The target was the ferric uptake regulation protein from Burkholderia: MKAIYTELARAGIRPTASRFSVLKLFREHPDAHFSVEQIYRTLSGGPEPVSLASTYRTLSAFVESGLVTSASLGDSRVVYELNHGRPHHHLVCRRCGDICDLHDDDLTAQFERVASGHRYTCHTAALVISGTCPACQAKGG

The starting binder was a nanobody: QVQLVESGGGLVQAGGSLRLSCAASGSTVSINAMGWYRQAPGKQRELVAAIFPGGLIEYADSVKGRFTLSRDNAKNTVYLQMNSLKPEDTAVYYCNVLGSKDYWGQGTQVTVSS

This is the structural model for those sequences.
């Protein structure tokens, strides 16, 4: 309880009940990926009224402050996750939608090499691999 | 830099319809939350409809059932179809990315006569 309040204050975010609840959700699931709809539906089960717009504004403030990051997974699919301070990429199952974090320093180095070959400075890179996860493969996928 | 251009406003009698367009550049409508706002003279700007990544849409209670928001990702454009218009819908209508406070365009005037 106090740790979440302190974390919001350090990020320059005035704590409200909804903002507290959103950050608590990420802290309780530190490796999870949530869409704005999933967060909205979770908060709608609680005691205070919420809207998609208020949920999205909270997520936007958290992204701007660095508390969470967002990732576009294709097909207008955007997810949010706790910011662990380390760049990573995503594997997405096209059958079930499962999302796996991919940490690979060799890929990061290769992205920098490719950008340098085109005379770009590489500030960020994001890779999404669409495939079939092991569980869906076991089902004949 | 984000640029948003509203169009489609006009004068219409009560019960009539208008379709507003918001053409965007510098921001991708399919991965951002996009909203239509309105501001009547002497009142605060209010959100009337929003579309979110993944395609969910939320309406203000005052327009629910009468207004329909949609987007065309290929044209990077959002639309607001306004049906059964009432005099209280009279306002300047603006689009914006939700959470942005800095890039309000000129808007498009909607005037509904009785």
């Amino acid at each position: 309880m106090k740790a979440i309040y302190t974390e919001l204050a350090r990020a320059g975010i005035r704590p409200t009940a909804s903002r507290f609840s959103v950050l608590k959700l990420f802290r309780e699931h530190p490796d999870a990926h949530f869409s704005v709809e999933q967060i909205y539906r979770t908060l709608s089960g609680g005691p205070e009224p919420v809207s998609l717009a208020s949920t999205y504004r909270t997520l936007s403030a958290f992204v701007e402050s660095g508390l969470v990051t967002s990732a576009s997974l294709g097909d207008s699919r955007v997810v949010y996750e706790l910011n662990h301070g380390r760049p990573h990429h995503h594997l997405v199952c096209r059958r079930c939608g499962d999302i796996c974090d991919l940490h690979d320093d060799d890929l990061t180095a290769q992205f920098e090499r490719v950008a340098s070959g085109h005379r770009y400075t590489c500030h960020t890179a994001a890779l999404v691999i669409s495939g079939t996860c092991p569980a869906c493969q076991a089902k004949g996928g | 830099q984000v640029q948003l251009v509203e169009s489609g406003g006009g004068l219409v009698q009560a019960g009539g319809s208008l379709r507003l367009s918001c053409a965007a550049s510098g921001s991708t409508v399919s991965i951002n939350a996009m909203g239509w706002y309105r501001q009547a003279p002497g009142k605060q700007r209010e959100l009337v409809a929003a579309i979110f990544p993944g395609g969910l849409i939320e309406y203000a209670d005052s327009v629910k059932g009468r207004f329909t928001l949609s987007r065309d990702n290929a044209k990077n454009t959002v639309y607001l179809q306004m049906n059964s218009l009432k005099p209280e819908d009279t306002a300047v209508y603006y689009c914006n990315v939700l959470g942005s406070k800095d890039y309000w365009g000129q808007g498009t005037q909607v005037t509904v006569s009785s």

Residues were numbered sequentially along each chain, not by an antibody scheme. The site comprised the target's helical residues V36, E37, L52, A53, Y56, R57, S60, A61 and E64, strand residues V78 and Y80, and loop residues S35, S51 and S76. At the start, the binder's CDR2 made most of the contacts, and all three CDRs met target Y56.

Every structure and every effect on binding reported here came from computation rather than experiment. Each variant carried one binder mutation and was compared with the incumbent, the best design up to that point.

## Variant 1: K101→Y

K101→Y, in CDR3, was predicted to weaken binding. Neither the lysine nor the tyrosine kept a stable contact with the target, so the contacts left the loss unexplained.

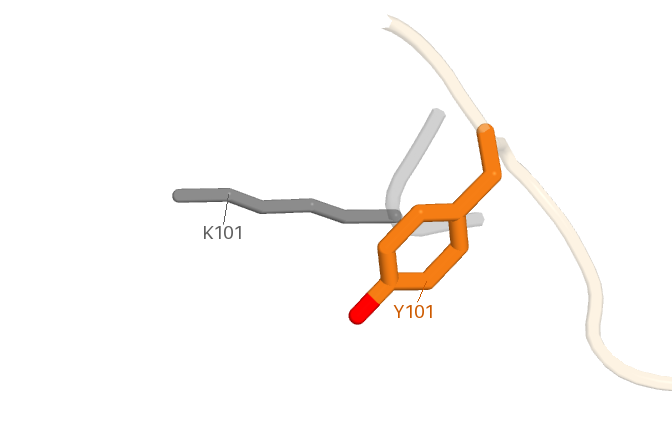
K101→Y, with the old binder overlaid on the new pose, the old side chain gray and the new one orange; no target residue (blue in the close-ups) is near enough to be drawn. Throughout, dashed lines are the polar contacts of just the one model drawn; the discussion ignores those that don't recur across predictions.

## Variant 2: I31→S

The calculation strongly disfavored I31→S in CDR1. The isoleucine had rested against target V78, and with serine the binder could not be placed reliably. A small polar side chain probably could not replace that hydrophobic contact.

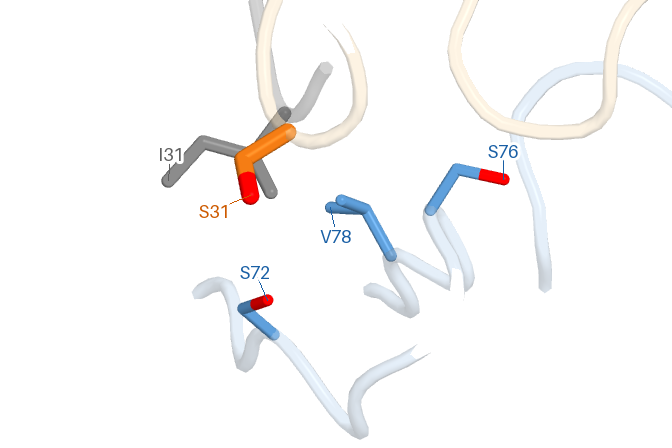
I31→S, shown with target S72, S76 and V78.

## Variant 3: F52→L

With F52→L, in CDR2, predicted binding was much weaker. The phenylalanine had lain against target L52, A53 and Y56, whereas the leucine variant had no dependable binding mode. Hydrophobicity alone appeared insufficient here.

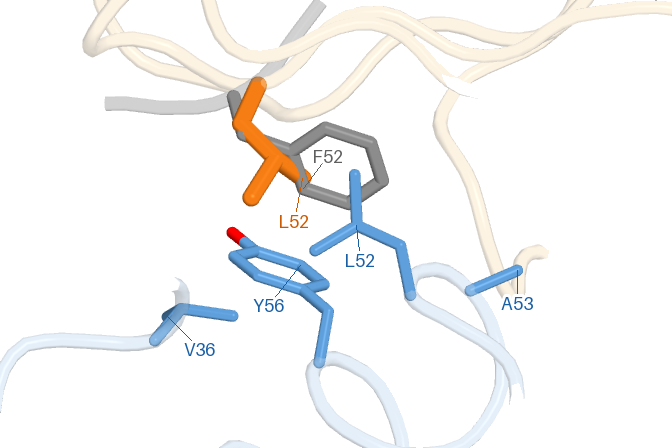
F52→L beside target V36, L52, A53 and Y56.

## Variant 4: N32→L

N32→L, in CDR1, was predicted to be damaging. Both side chains only grazed target Y56, but binder P53 lost its contact with that tyrosine. The leucine may have disturbed how CDR1 and CDR2 sat together.

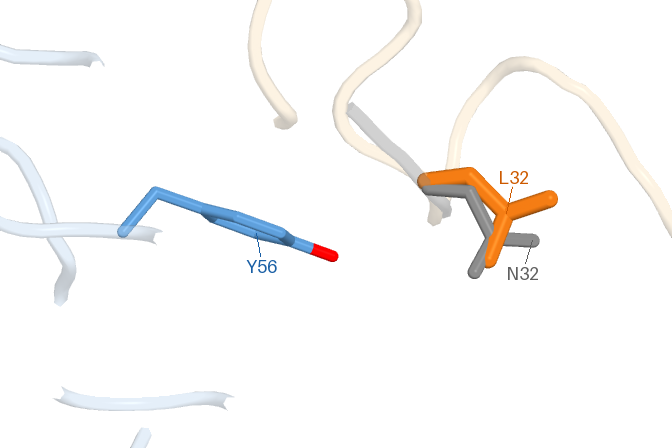
N32→L near target Y56.

## Variant 5: E58→Q

The CDR2 mutation E58→Q was predicted to weaken binding sharply. The glutamate had contacted target S51 and L52 and hydrogen-bonded to the backbone of target L52 and A53. Glutamine, similar in size but neutral, left the pose uncertain. Backbone NH groups at the start of a helix suit a carboxylate, which may be why the charge mattered.

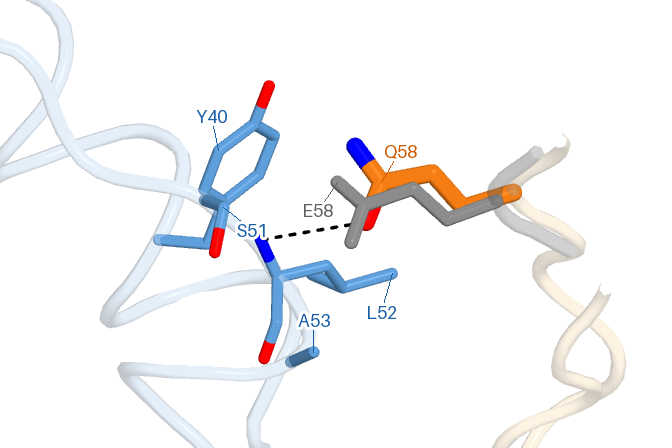
E58→Q with target Y40, S51, L52 and A53.

## Variant 6: I31→H

I31→H was heavily disfavored by the calculation. In place of isoleucine's contact with target V78, the model offered no trustworthy arrangement. A small polar residue and a larger polar ring had now fared alike, suggesting a preference for an aliphatic side chain in this design.

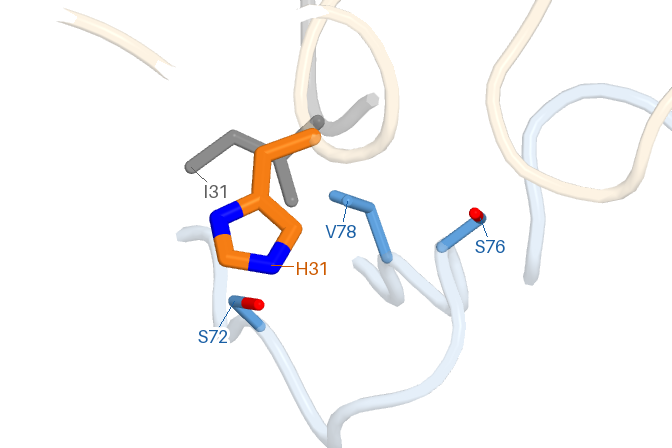
I31→H beside target S72, S76 and V78.

## Variant 7: A33→G

Predicted binding fell steeply with A33→G in CDR1. The alanine had touched target Y56 and hydrogen-bonded to it through its own backbone, while the glycine variant had no well-defined pose. Removing the methyl group may have cost both a snug contact and the backbone restraint that positioned the bond.

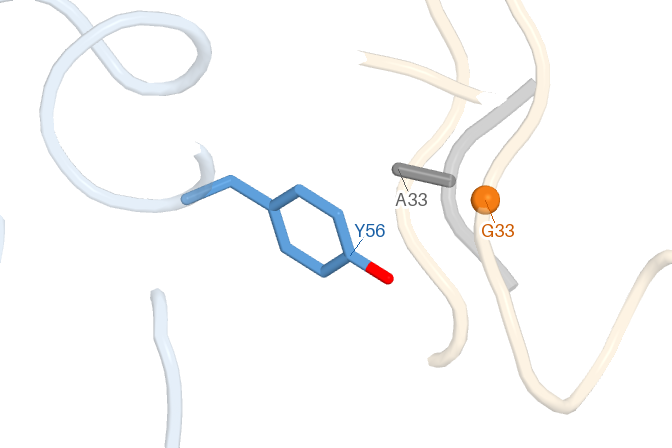
A33→G near target Y56, with the variant overlaid on the earlier design's pose.

## Variant 8: G54→H

G54→H, in CDR2, was predicted to be highly damaging. The glycine had formed a backbone-to-backbone hydrogen bond with target S76, and histidine left the binder's placement unresolved. So close an approach may have left little room for a side chain, or required a turn that glycine adopts most easily.

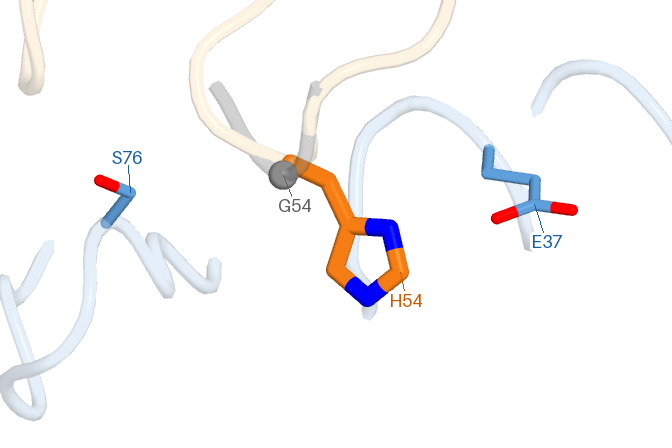
G54→H with target E37 and S76, the variant overlaid on the earlier design's pose.

## Variant 9: F52→I

F52→I made predicted binding far weaker. As with leucine, no reliable complex emerged to replace the phenylalanine's contacts with target L52, A53 and Y56. These shorter, branched side chains perhaps lacked the reach or shape to span all three.

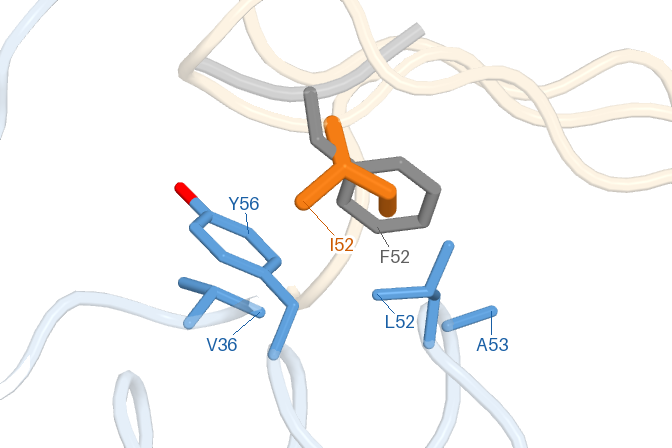
F52→I among target V36, L52, A53 and Y56.

## Variant 10: L56→V

L56→V, in CDR2, was predicted to be tolerated, with essentially no change in binding. Valine met target E37 and L52 just as leucine had, so the smaller hydrophobic group seemed sufficient for those contacts. The incumbent kept its leucine.

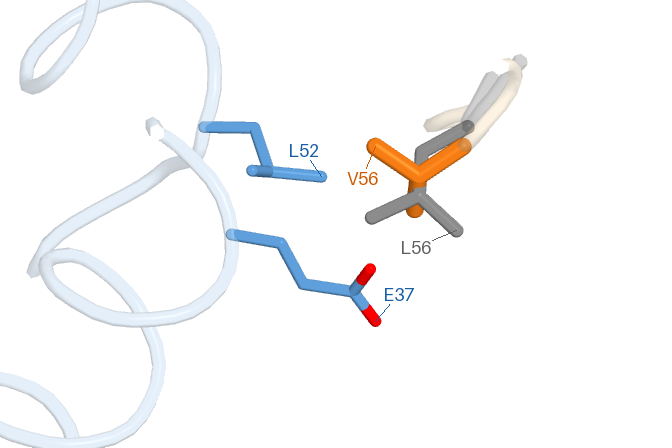
L56→V next to target E37 and L52.

## Variant 11: L56→E

The calculation came out strongly against L56→E. Leucine had leaned on target E37 and L52, but glutamate yielded no credible pose. A negative charge there would plausibly be repelled by target E37 and poorly accommodated beside target L52.

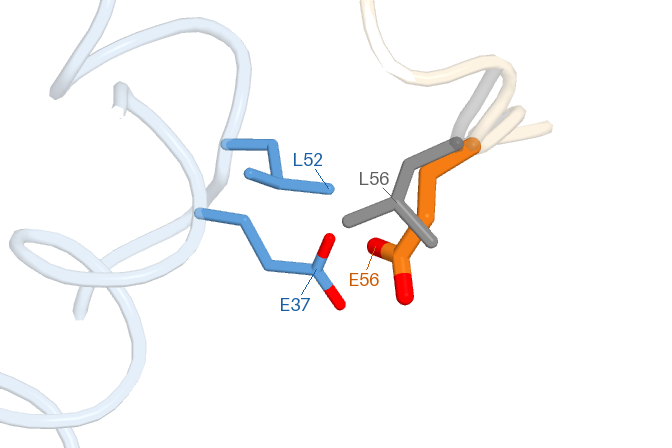
L56→E with target E37 and L52.

## Variant 12: E58→L

For E58→L, predicted binding was far weaker. A leucine side chain could not reproduce glutamate's hydrogen bonds to the backbone of target L52 and A53, and the model did not settle on a complex. Together with the glutamine result, this pointed to a need for the carboxylate.

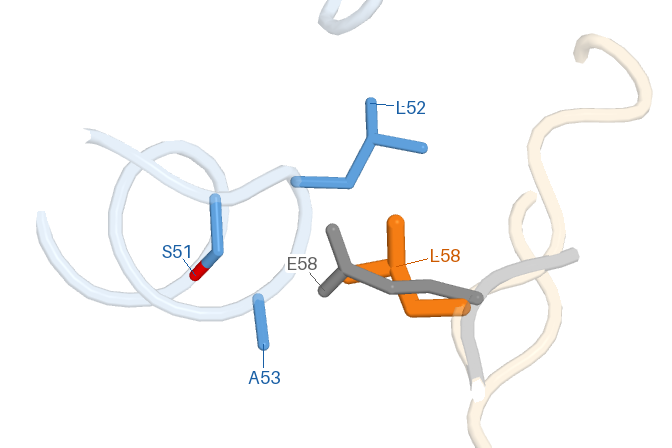
E58→L near target S51, L52 and A53, with the variant overlaid on the earlier design's pose.

## Variant 13: G55→D

G55→D, in CDR2, was predicted to strengthen binding. The glycine had made no lasting target contact, and the aspartate only brushed target S76. The larger changes came in the binder's CDR3: L98 reached target R57, S100 met target S60, and D102 formed a salt bridge with target R57. The benefit may therefore have been indirect, through a shift in how the nanobody sat. This variant became the incumbent.

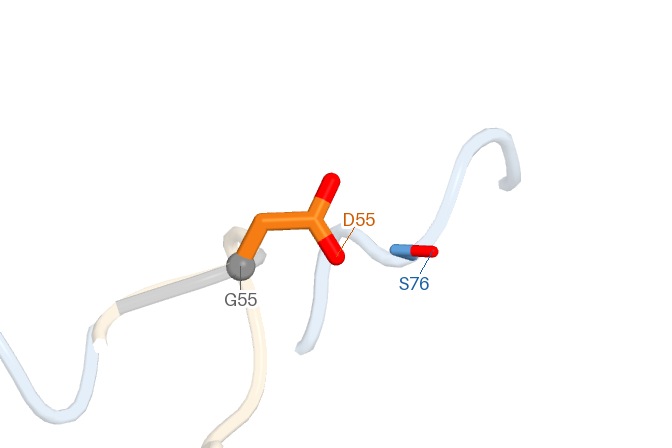
G55→D beside target S76.

## Variant 14: L56→F

L56→F, added to the D55 design, was favored by the calculation. Where leucine had touched target E37 and L52, phenylalanine lay across target S35, V36 and E37, and binder D55 gained a hydrogen bond to target S76. The broad, uncharged ring seemed to cover surface that leucine and valine had not reached. The new incumbent carried both D55 and F56.

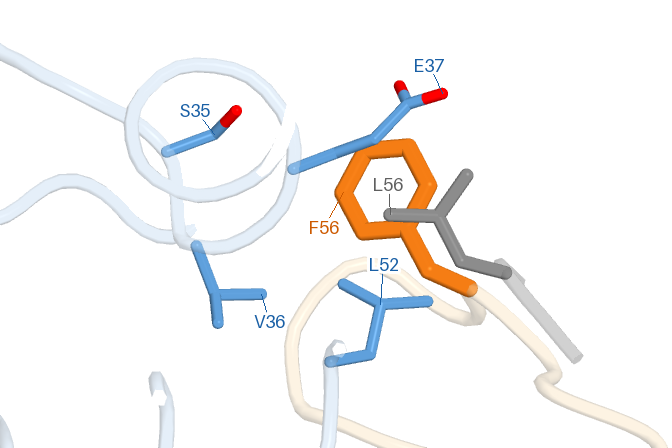
L56→F with target S35, V36, E37 and L52.

## Variant 15: F52→Y

F52→Y was predicted to weaken binding greatly. Tyrosine kept the contacts with target L52, A53 and Y56 and added a hydrogen bond to the backbone of target A53. Binder F56 gained target L52 but lost target S35, binder E58 lost target S51, and the binder's framework residue Y37 lost a hydrogen bond to target R57. Accommodating the hydroxyl apparently displaced more than the new bond repaid.

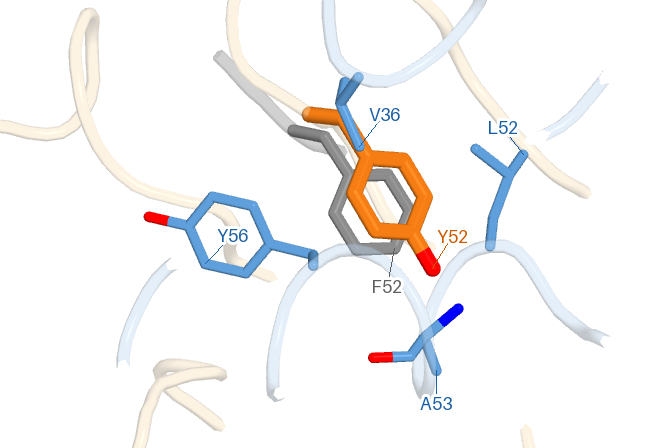
F52→Y beside target V36, L52, A53 and Y56.

## Variant 16: L98→H

In CDR3, L98→H was predicted to be severely damaging. Leucine had contacted target A53, Y56 and R57, of which histidine kept only Y56. Binder S30 gained a backbone hydrogen bond to target S76 and binder I31 regained target V78, but binder D55 lost its bond to target S76 and binder F56 left target S35 and V36. The polar ring probably fitted leucine's niche poorly and shifted the binder.

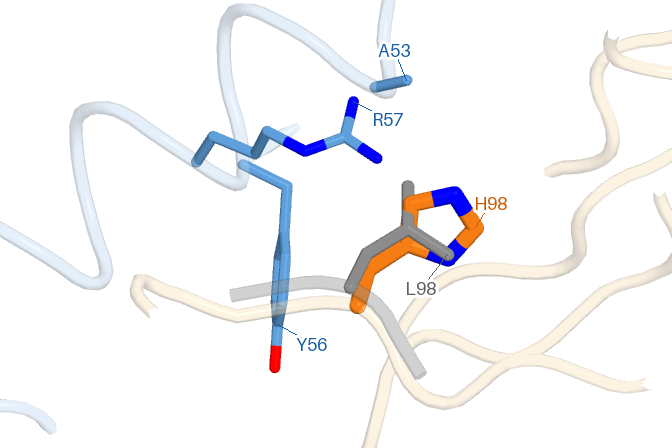
L98→H with target A53, Y56 and R57.

## Variant 17: F52→M

F52→M left predicted binding about the same. Methionine preserved the contacts with target L52, A53 and Y56, so an aromatic ring appeared dispensable, at least alongside D55 and F56. Its long, flexible, nonpolar chain may have followed the surface without the branching of leucine and isoleucine or the hydroxyl of tyrosine. The incumbent retained F52.

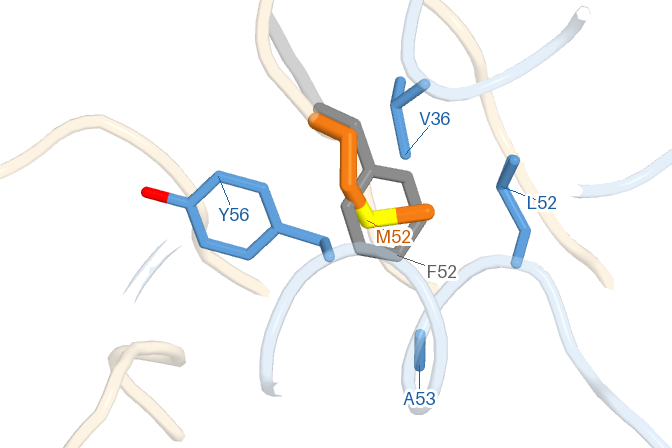
F52→M among target V36, L52, A53 and Y56.

## The best design and the target's preferences

The best design combined G55→D and L56→F: QVQLVESGGGLVQAGGSLRLSCAASGSTVSINAMGWYRQAPGKQRELVAAIFPGDFIEYADSVKGRFTLSRDNAKNTVYLQMNSLKPEDTAVYYCNVLGSKDYWGQGTQVTVSS

Its interface was modelled with confidence, and its predicted binding was much stronger than that of the starting nanobody.

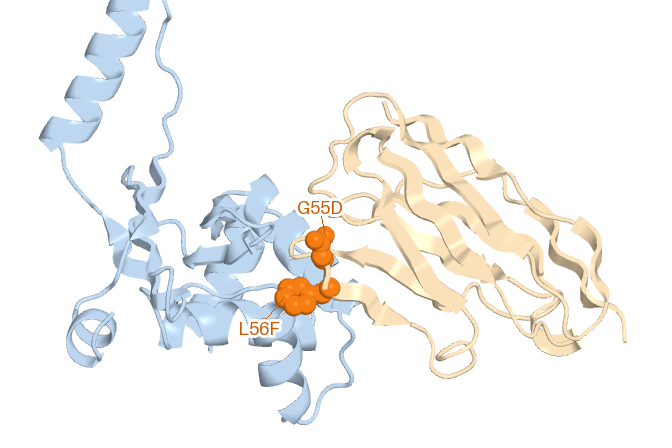
The final complex, with the target pale blue, the binder pale orange and the side chains changed from the start as orange spheres.

The predictions favored nonpolar cover around target A53 and Y56: phenylalanine or methionine at binder position 52 and leucine at 98, with binder A33 and P53 also against Y56. They favored an uncharged hydrophobic residue at binder position 56, best of all phenylalanine over target S35, V36 and E37.

Among polar contacts, they favored binder E58 against the backbone of target L52 and A53, and binder D55 bonded to target S76. Binder Y37 and D102 also engaged target R57, and binder S100 bonded to target E64, though those binder positions were never varied.

The calculation disfavored branched aliphatic residues or tyrosine at binder position 52, glutamate at 56, loss of the charge at 58, glycine at 33, and histidine at 54 or 98, as well as, less severely, leucine at 32 and tyrosine at 101. It also preferred isoleucine to polar residues at 31 in the starting design, although I31 was not among the final contacts.